# Tuning a Nanobody Against Acyl Carrier Protein, One Mutation at a Time

The target is acyl carrier protein from Enterobacteriaceae, possibly a single domain of it.

Target sequence: MVNREIVMDYILSCLQDLVENGVEIKPDSDLVNDLGLESIKVIDLLMMLEDRFDISIPINILLDVKTPAQLMETLLPWLENK

Starting nanobody, with both chains numbered sequentially from the first residue shown: EVQLVESGGGLVQAGGFLRLSCELRGSDFIPGRMAWFRQAPGKEREFVAGMGRRETYAEFVKGRFTISRDNAKSTVYLQMSSLKPEDTAIYFCARGDGPSRKWSESTMDYWGRGTQVTVSS

Backbone model:
């Protein structure tokens, strides 16, 4: 069973690896405006998630995602099929 | 608490086959990055094969070894064929839970104890 806390913790860890040092990352942080994530970094994030959870995620579902919390909620249906 | 338990090593003649297994124990989440590394006497440990979403192989083993996984059994495999004396080494299973796209010792968080593979000429 996929634990929401495990998913959120991993997302935040990925963001910590991708975002500049010293930036605080919260579940409600705006990925672009607060964290400064560019499109290339979003692709890296997607690949890390696919490797960790063994899923294939269309990048289009990320177009409406603005925060780590929204990303977690968007991923959960994909993870529950595993 | 996370443990990786390798099995399947042994002595085999050149040209032979061997299947290594690695069982993941103590984890609530089975998918993730799993890898095989090897270390021959007097050499550094080197990447052999990895499996995240897709398989990745070191250049020297492509075509001869196949990594696969069975998440229902919490197990990853290394099917080895066309074995050569140069493949003689201790083979280690590894798992990386951290955010990485690289296959190196530094990106692996857990290691098995290793299983000896010896290929005789």
């Amino acid at each position: 069973m996929v634990n929401r806390e495990i998913v959120m913790d991993y997302i935040l860890s990925c963001l910590q690896d991708l975002v500049e040092n010293g930036v605080e990352i919260k579940p409600d942080s705006d990925l672009v405006n607060d964290l400064g994530l560019e499109s290339i970094k979003v692709i890296d994030l997607l690949m890390m998630l696919e490797d960790r959870f063994d899923i294939s995620i269309p990048i289009n579902i990320l177009l409406d995602v603005k925060t780590p919390a929204q990303l977690m909620e968007t991923l959960l249906p994909w993870l529950e099929n595993k | 608490e996370v443990q990786l338990v390798e099995s399947g090593g042994g002595l085999v003649q050149a040209g032979g086959f061997l299947r290594l297994s690695c069982e993941l124990r103590g984890s609530d989440f089975i998918p993730g990055r799993m890898a095989w590394f090897r270390q021959a006497p007097g050499k550094e440990r080197e990447f052999v094969a990895g499996m995240g979403r897709r398989e990745t192989y070191a250049e020297f083993v492509k075509g001869r070894f196949t990594i696969s996984r069975d998440n229902a059994k919490s197990t990853v495999y290394l099917q080895m064929s066309s074995l050569k004396p140069e493949d003689t080494a201790i083979y280690f299973c590894a798992r990386g839970d951290g955010p990485s796209r690289k296959w190196s010792e530094s990106t692996m968080d857990y290691w098995g104890r290793g299983t000896q593979v010896t290929v005789s000429s």

Every structure and every binding outcome described here is computed; none has been measured in the laboratory.

## 1. Gly32 to Tyr

The first variant changes Gly32, in the nanobody's CDR1 loop, to Tyr. It is predicted to bind more weakly than the starting design, which remains the incumbent.

Gly32 sits beside the target's Asp51 and Arg52 and makes only slight contact with them. With Tyr32 in its place, the model no longer settles on a trustworthy placement against the target, so there are no new contacts to read. A likely reason is size: glycine has no side chain, and tyrosine brings a large aromatic one into a spot that was occupied by almost nothing.

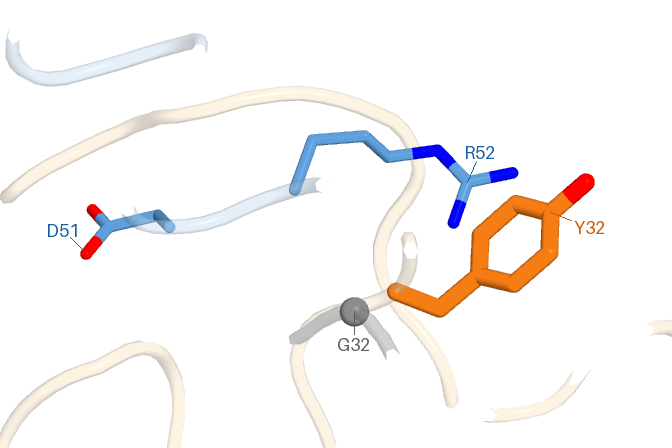
Close-up of Gly32 to Tyr, laid onto the earlier design's pose, with the old side chain in gray, the new one in orange and the target's Asp51 and Arg52 in blue. Dashes in these pictures mark polar contacts in a single prediction; the discussion ignores those that don't recur across predictions.

## 2. Arg53 to Pro

This variant replaces Arg53, in CDR2, with Pro. It ranks lower than the incumbent, which is kept.

Arg53 is a busy residue. It lies against the target's Glu50, Asp54 and Ile55, pairs its positive charge with Asp54, and hydrogen-bonds through its side chain to the backbone of Ile55. Its own backbone hydrogen-bonds to Asp51. One feature counts against it: the target's Lys82, also positive, is nearby. For Pro53 the model gives no dependable docking. Proline's side chain is uncharged and nonpolar, so it cannot replace either the charge pair or the side-chain hydrogen bond, which probably contributes to the drop.

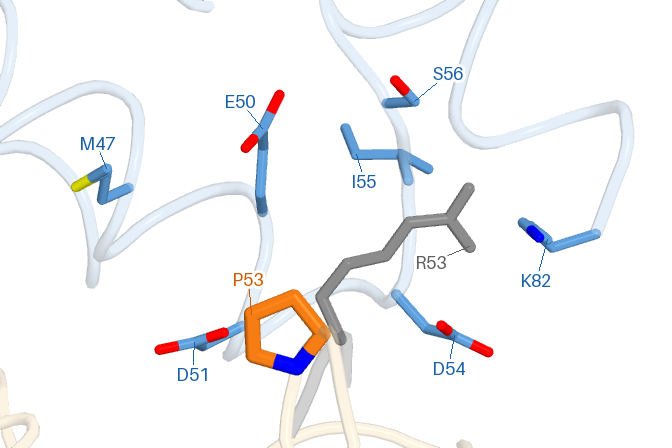
Close-up of Arg53 to Pro, laid onto the earlier design's pose, with the target's Glu50, Asp51, Asp54, Ile55 and Lys82 among the residues drawn.

## 3. Gly98 to Ile

Here Gly98, in CDR3, becomes Ile. The mutation is computed to be favorable, and the variant becomes the incumbent.

The contacts do not account for this. In the old design, the backbone of Gly98 hydrogen-bonds to the target's Tyr10. In the new one that bond is gone, and Ile98 makes only a marginal contact with Tyr10. Elsewhere, the backbone hydrogen bond from the nanobody's Pro31 to the target's Arg52 also disappears. On paper the interface has lost two hydrogen bonds, yet the ranking rises. The cause remains open.

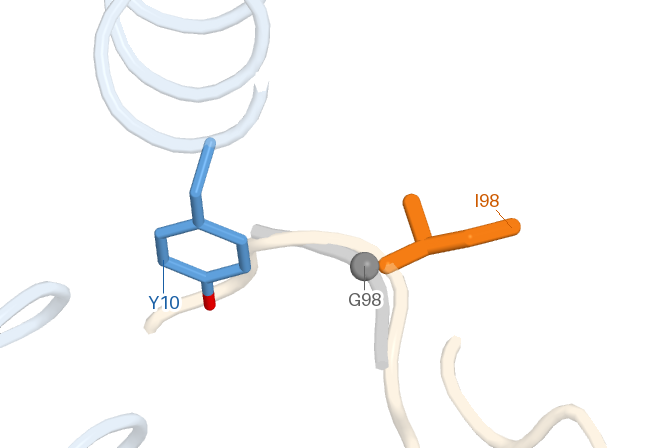
Close-up of Gly98 to Ile beside the target's Tyr10.

## 4. Gly52 to Ser

The next variant swaps Gly52, in CDR2, for Ser. It is predicted to diminish binding by a large margin, and the incumbent stands.

Gly52 only grazes the target's Asp51. Once it is serine, the predicted complex loses its well-defined arrangement. Serine is small and polar, so neither bulk nor greasiness is an obvious culprit. Perhaps even a small side chain is too much here, but so slight a contact cannot by itself explain so large a fall.

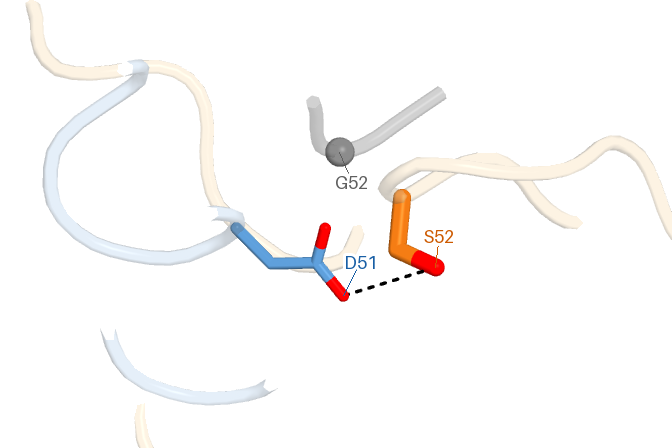
Close-up of Gly52 to Ser near the target's Asp51.

## 5. Ser100 to Asn

Ser100, in CDR3, is changed to Asn. The variant ranks far lower than the incumbent and is set aside.

Ser100 has a minimal contact with the target's Met48, a nonpolar residue. With Asn100, the model offers no reliable binding arrangement. Asparagine is larger than serine and still polar, so one plausible reading is that the extra polar bulk is poorly accommodated next to Met48.

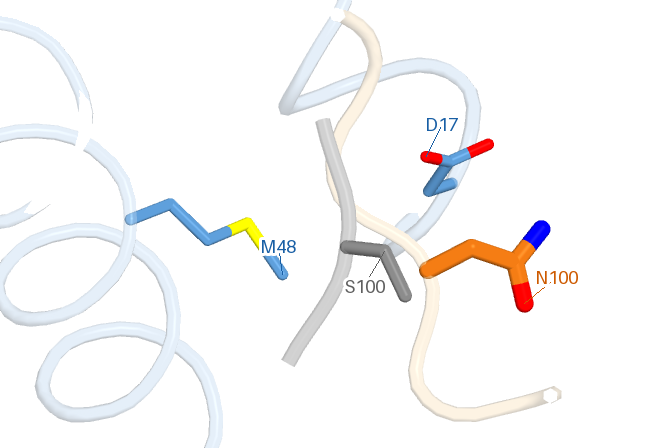
Close-up of Ser100 to Asn, with the target's Asp17 and Met48 drawn.

## 6. Arg101 to Tyr

In this variant Arg101, the neighbor of Ser100 in CDR3, becomes Tyr. It is computed to be strongly unfavorable, so the incumbent does not change.

Arg101 does two jobs: it forms a salt bridge with the target's Asp44, and it rests against Asp44, Met47 and Met48. Tyrosine could in principle still lie against the methionines, but it has no positive charge to offer Asp44. The loss of that charge pair is the likeliest reason that the model finds no convincing pose for Tyr101.

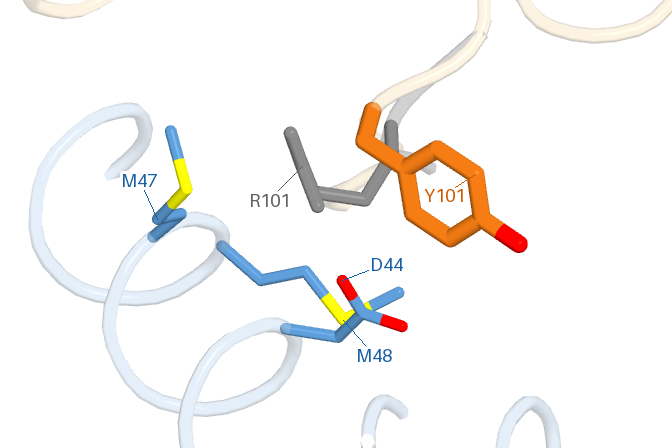
Close-up of Arg101 to Tyr, laid onto the earlier design's pose, with the target's Asp44, Met47 and Met48.

## 7. Ser100 to Gln

Ser100 is mutated again, this time to Gln. The variant is predicted to bind far more weakly, and the incumbent is retained.

The starting point is the same light touch on the target's Met48, and again the predicted placement falls apart. Glutamine is longer than asparagine and equally uncharged, so this result fits the idea that added polar bulk is unwelcome at position 100.

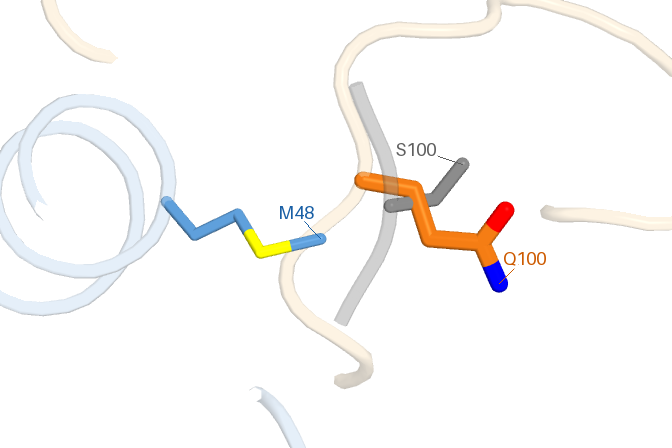
Close-up of Ser100 to Gln, laid onto the earlier design's pose, with the target's Met48.

## 8. Ser100 to Arg

Now Ser100 becomes Arg, adding a positive charge as well as length. This is computed to be far worse than the incumbent, which carries on unchanged.

The target's Asp17 lies in the neighborhood, so a positive charge might look attractive. The model nevertheless gives no credible pose for Arg100, and so no sign of a new charge pair. Size again seems the simplest explanation, since arginine is much larger than the serine that merely brushes Met48.

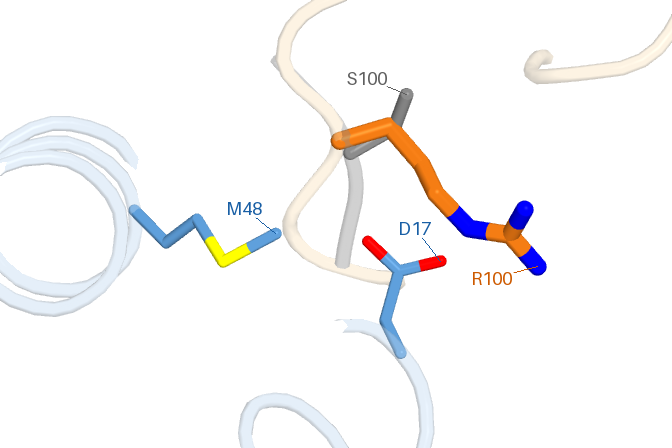
Close-up of Ser100 to Arg, laid onto the earlier design's pose, with the target's Asp17 and Met48.

## 9. Arg53 to His

Position 53 in CDR2 is revisited, with Arg53 changed to His. The variant is predicted to boost binding and becomes the incumbent.

Before the change, Arg53 lies against the target's Glu50, Asp54 and Ile55, forms a salt bridge with Asp54, and hydrogen-bonds through its backbone to Asp51. His53 keeps that backbone bond and the same neighbors, and reaches Ser56 as well. The salt bridge gives way to hydrogen bonds with Asp54, Ser56 and the backbone of Ile55. Nearby, the nanobody's Pro31 now lies against Phe53 of the target, and its framework residue Asn71 hydrogen-bonds to Asp54. Histidine is smaller than arginine but still polar, and the gain probably reflects this broader set of hydrogen bonds, which proline could not supply.

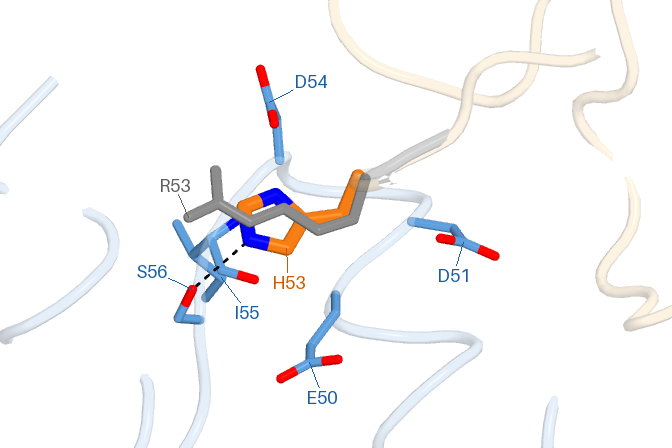
Close-up of Arg53 to His among the target's Glu50, Asp51, Asp54, Ile55 and Ser56.

## 10. Asp28 to Ala

This variant changes Asp28, in CDR1, to Ala. It ranks far lower, leaving the incumbent in place.

Asp28 has no lasting contact with the target, so the interface offers no explanation. The mutation removes a negative charge and leaves a small nonpolar side chain, after which the model cannot place the nanobody with confidence. An effect within the nanobody itself is possible, but nothing here demonstrates one.

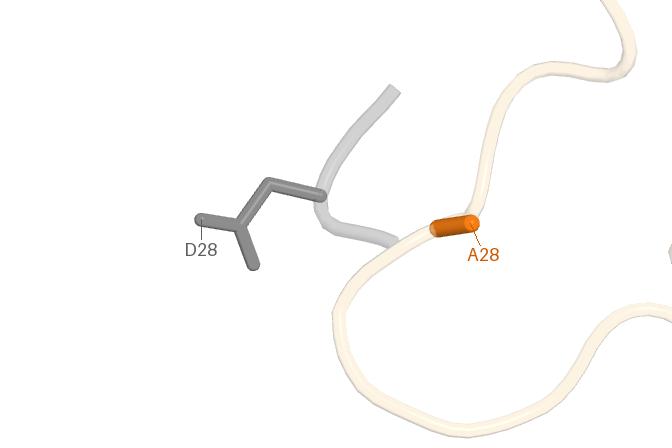
Close-up of Asp28 to Ala, laid onto the earlier design's pose, with no target residue near enough to be drawn.

## 11. Arg33 to His

Arg33, in CDR1, is replaced by His. The mutation is predicted to diminish binding greatly, and the incumbent holds.

Arg33 is close to the target's Asp51, though their contact is now slight. Its positive charge suits that acidic neighbor, whereas histidine is shorter and often uncharged. Weaker attraction to Asp51 may therefore play a part, but the modest contact makes the size of the drop surprising. No settled pose is available for His33 to clarify matters.

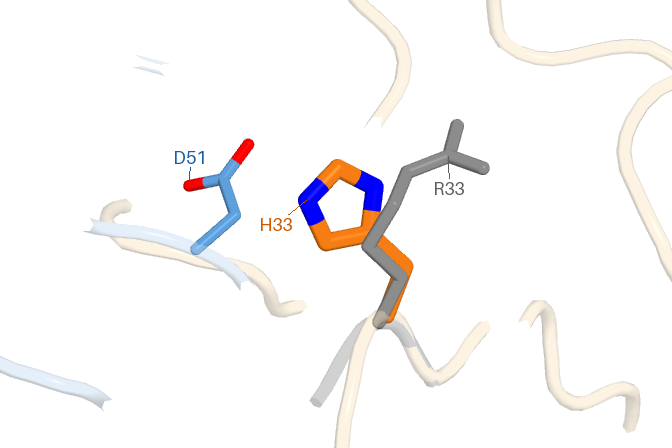
Close-up of Arg33 to His, laid onto the earlier design's pose, with the target's Asp51.

## 12. Asp97 to Arg

Here Asp97, in CDR3, becomes Arg, reversing its charge. The variant is computed to bind far more weakly and is not carried forward.

Asp97 forms a salt bridge with the target's Arg52. Arg97 would turn that attraction into repulsion, positive against positive, and the nanobody's own Arg95 already places one like charge near Arg52. The reversed charge is the probable reason that the model fails to hold a clear binding mode.

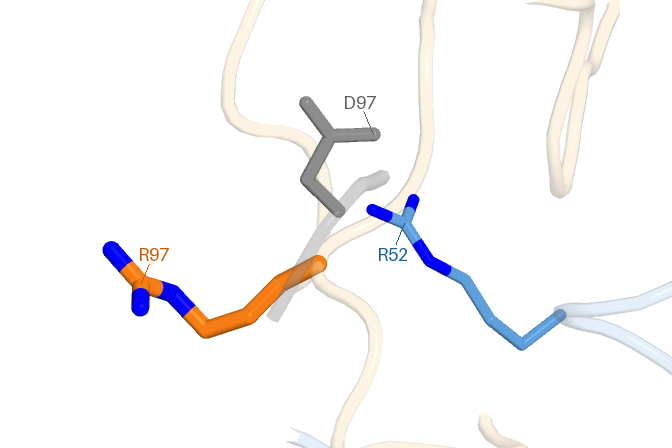
Close-up of Asp97 to Arg, laid onto the earlier design's pose, with the target's Arg52.

## 13. Phe29 to Tyr

Phe29, in CDR1, gains a hydroxyl group by becoming Tyr. This variant ranks higher and takes over as the incumbent.

Phe29 lies against the target's Val2, Arg52 and Phe53. Tyr29, by contrast, keeps no steady contact with the target. Its neighbors take up the work: the nanobody's Ile30 now covers Arg52 and Phe53, and Pro31 adds contact with Asp54. Tyrosine is more polar than phenylalanine, which may make it easier for this side chain to leave the interface while nonpolar Ile30 moves in. That is only an inference from the exchange of contacts.

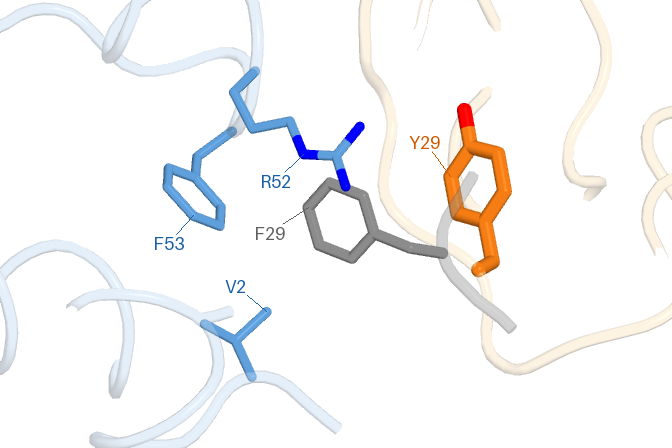
Close-up of Phe29 to Tyr, with the target's Val2, Arg52 and Phe53.

## 14. Ser100 to Lys

Ser100 is changed to Lys on the new incumbent. The variant is predicted to bind far more weakly, so the incumbent stays.

The original serine still makes only a faint contact with the target's Met48. Lysine, like arginine, is long and positively charged, and here too the model reaches no stable answer. The extra bulk beside Met48 remains the most economical explanation.

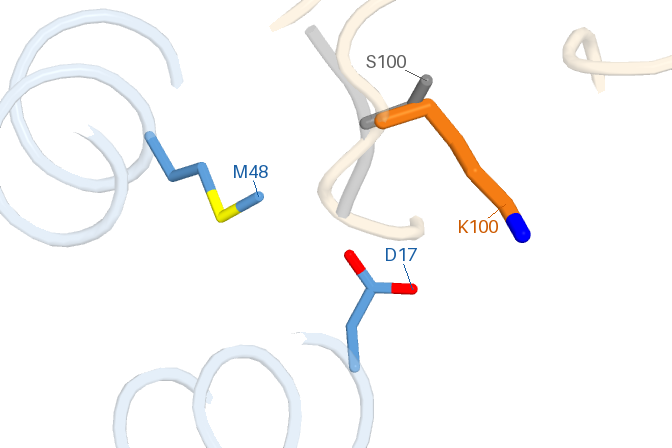
Close-up of Ser100 to Lys, laid onto the earlier design's pose, with the target's Asp17 and Met48.

## 15. Pro99 to Ser

Pro99, in CDR3, becomes Ser. The mutation is computed to be highly unfavorable, and the incumbent is unchanged.

Pro99 nestles against the target's Tyr10, Ser13 and Cys14. Serine is smaller and more polar, so it probably gives up much of that nonpolar contact. The model's lack of a firm pose for Ser99 is consistent with this.

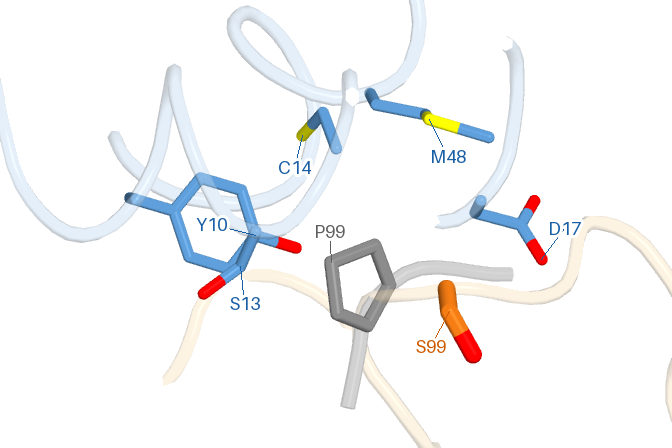
Close-up of Pro99 to Ser, laid onto the earlier design's pose, with the target's Tyr10, Ser13 and Cys14 among the residues drawn.

## 16. Ser100 to Arg, on the newer incumbent

Arg100 is tried again, now alongside His53 and Tyr29. It again ranks far below the incumbent, which is kept.

The changes at positions 53 and 29 do not make arginine acceptable. Ser100 has the same small contact with the target's Met48, and its replacement again leaves the pose uncertain, in keeping with a limit on size.

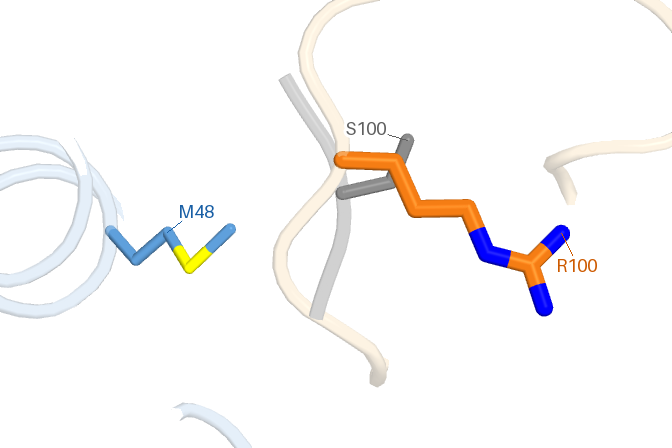
Close-up of Ser100 to Arg, laid onto the newer incumbent's pose, with the target's Met48.

## 17. Gly32 to Asn

Gly32, in CDR1, is now changed to Asn. The variant is predicted to diminish binding severely and is dropped.

In this incumbent, Gly32 has a more definite role than at the outset: its backbone hydrogen-bonds to the backbone of the target's Arg52. Asparagine is much smaller than tyrosine, yet it too leaves the model without a dependable pose. Both results suggest that a side chain of any real size disturbs this close approach.

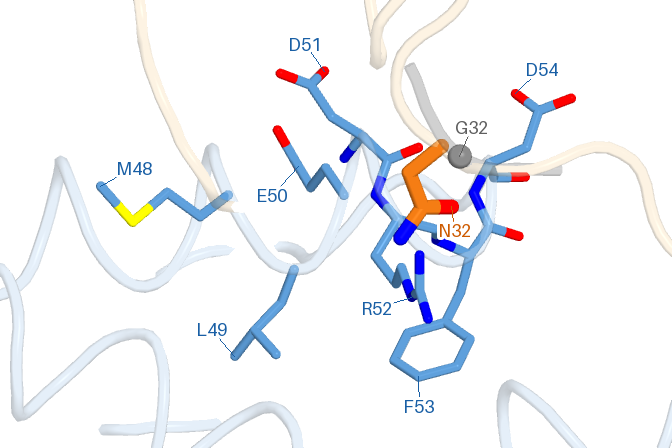
Close-up of Gly32 to Asn, laid onto the earlier design's pose, with the target's Asp51, Arg52 and Phe53 among the residues drawn.

## 18. Ser100 to Asn, on the newer incumbent

Asn100 also returns in the company of His53 and Tyr29. It is again computed to be far less favorable than Ser100, and the incumbent remains.

The outcome matches the earlier test of asparagine, so the preference for serine does not depend on having Arg53 and Phe29. The contact at stake is still the slight one with the target's Met48.

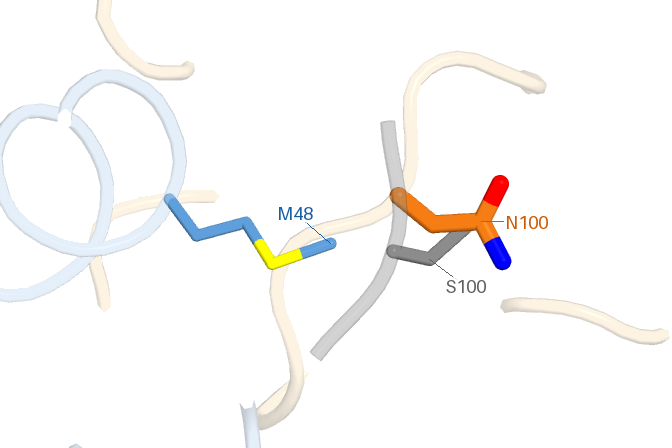
Close-up of Ser100 to Asn, laid onto the newer incumbent's pose, with the target's Met48.

## 19. Ser100 to Thr

Ser100 becomes Thr, which keeps the hydroxyl group and adds little bulk. Even so, the variant ranks far lower, and the incumbent is retained.

Threonine is the closest relative of serine tried here, and the model still finds no trustworthy pose. If size is the reason, the allowance beside the target's Met48 is very small.

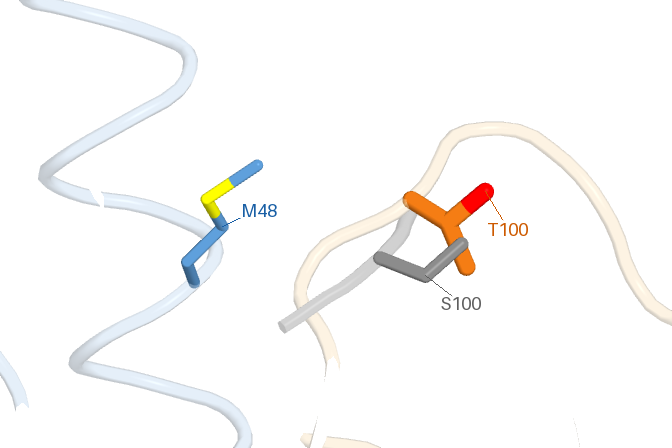
Close-up of Ser100 to Thr, laid onto the earlier design's pose, with the target's Met48.

## The resulting design

The best design combines Gly98 to Ile, Arg53 to His and Phe29 to Tyr. It is predicted to bind far more tightly than the starting nanobody, though confidence in its modelled interface is only moderate.

Final sequence: EVQLVESGGGLVQAGGFLRLSCELRGSDYIPGRMAWFRQAPGKEREFVAGMGHRETYAEFVKGRFTISRDNAKSTVYLQMSSLKPEDTAIYFCARGDIPSRKWSESTMDYWGRGTQVTVSS

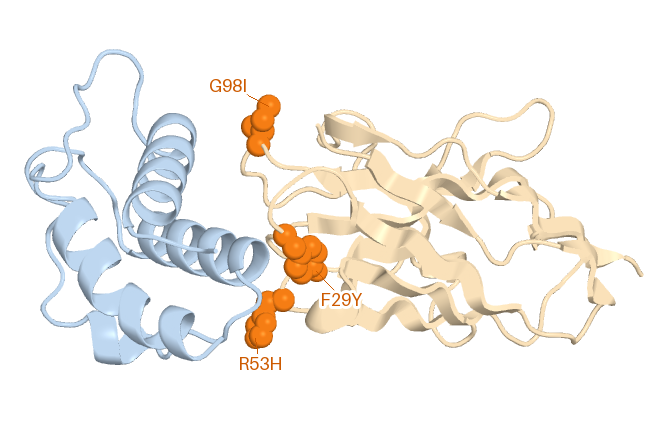
The whole final complex, with the target in pale blue, the nanobody in pale orange and the side chains that differ from the start as orange spheres.

## What this target wants from a binder

The predictions favor a binder that matches the target's charges. Asp97 answers the target's Arg52, and Arg101 answers Asp44 while also lying against Met47 and Met48. Reversing the first charge or removing the second is costly in the model. Arg33, near Asp51, also appears worth keeping, though its contact is too slight to explain its apparent importance. In the final model, Arg54 pairs with Glu50 and Arg69 with Asp54, but neither nanobody residue is tested by mutation.

Position 53 favors a polar side chain that can form several hydrogen bonds around Asp54, Ile55 and Ser56. Histidine ranks above arginine, and arginine above proline. Nonpolar contact matters too: Pro99 suits the surface formed by Tyr10, Ser13 and Cys14, while Ile30 and Pro31 cover the area around Arg52, Phe53 and Asp54. Only Pro99 among these three is tested directly.

Some positions call for restraint. Gly32 tolerates neither tyrosine nor asparagine, and Gly52 does not tolerate serine. Ser100 is better left alone, since asparagine, glutamine, arginine, lysine and threonine all rank far lower.

Other lessons are less certain. Isoleucine at 98 and tyrosine at 29 are favored, although neither gains a strong contact of its own. Asp28 matters in the predictions without steadily touching the target. Contacts are therefore a useful guide to this interface, but not a complete account of it.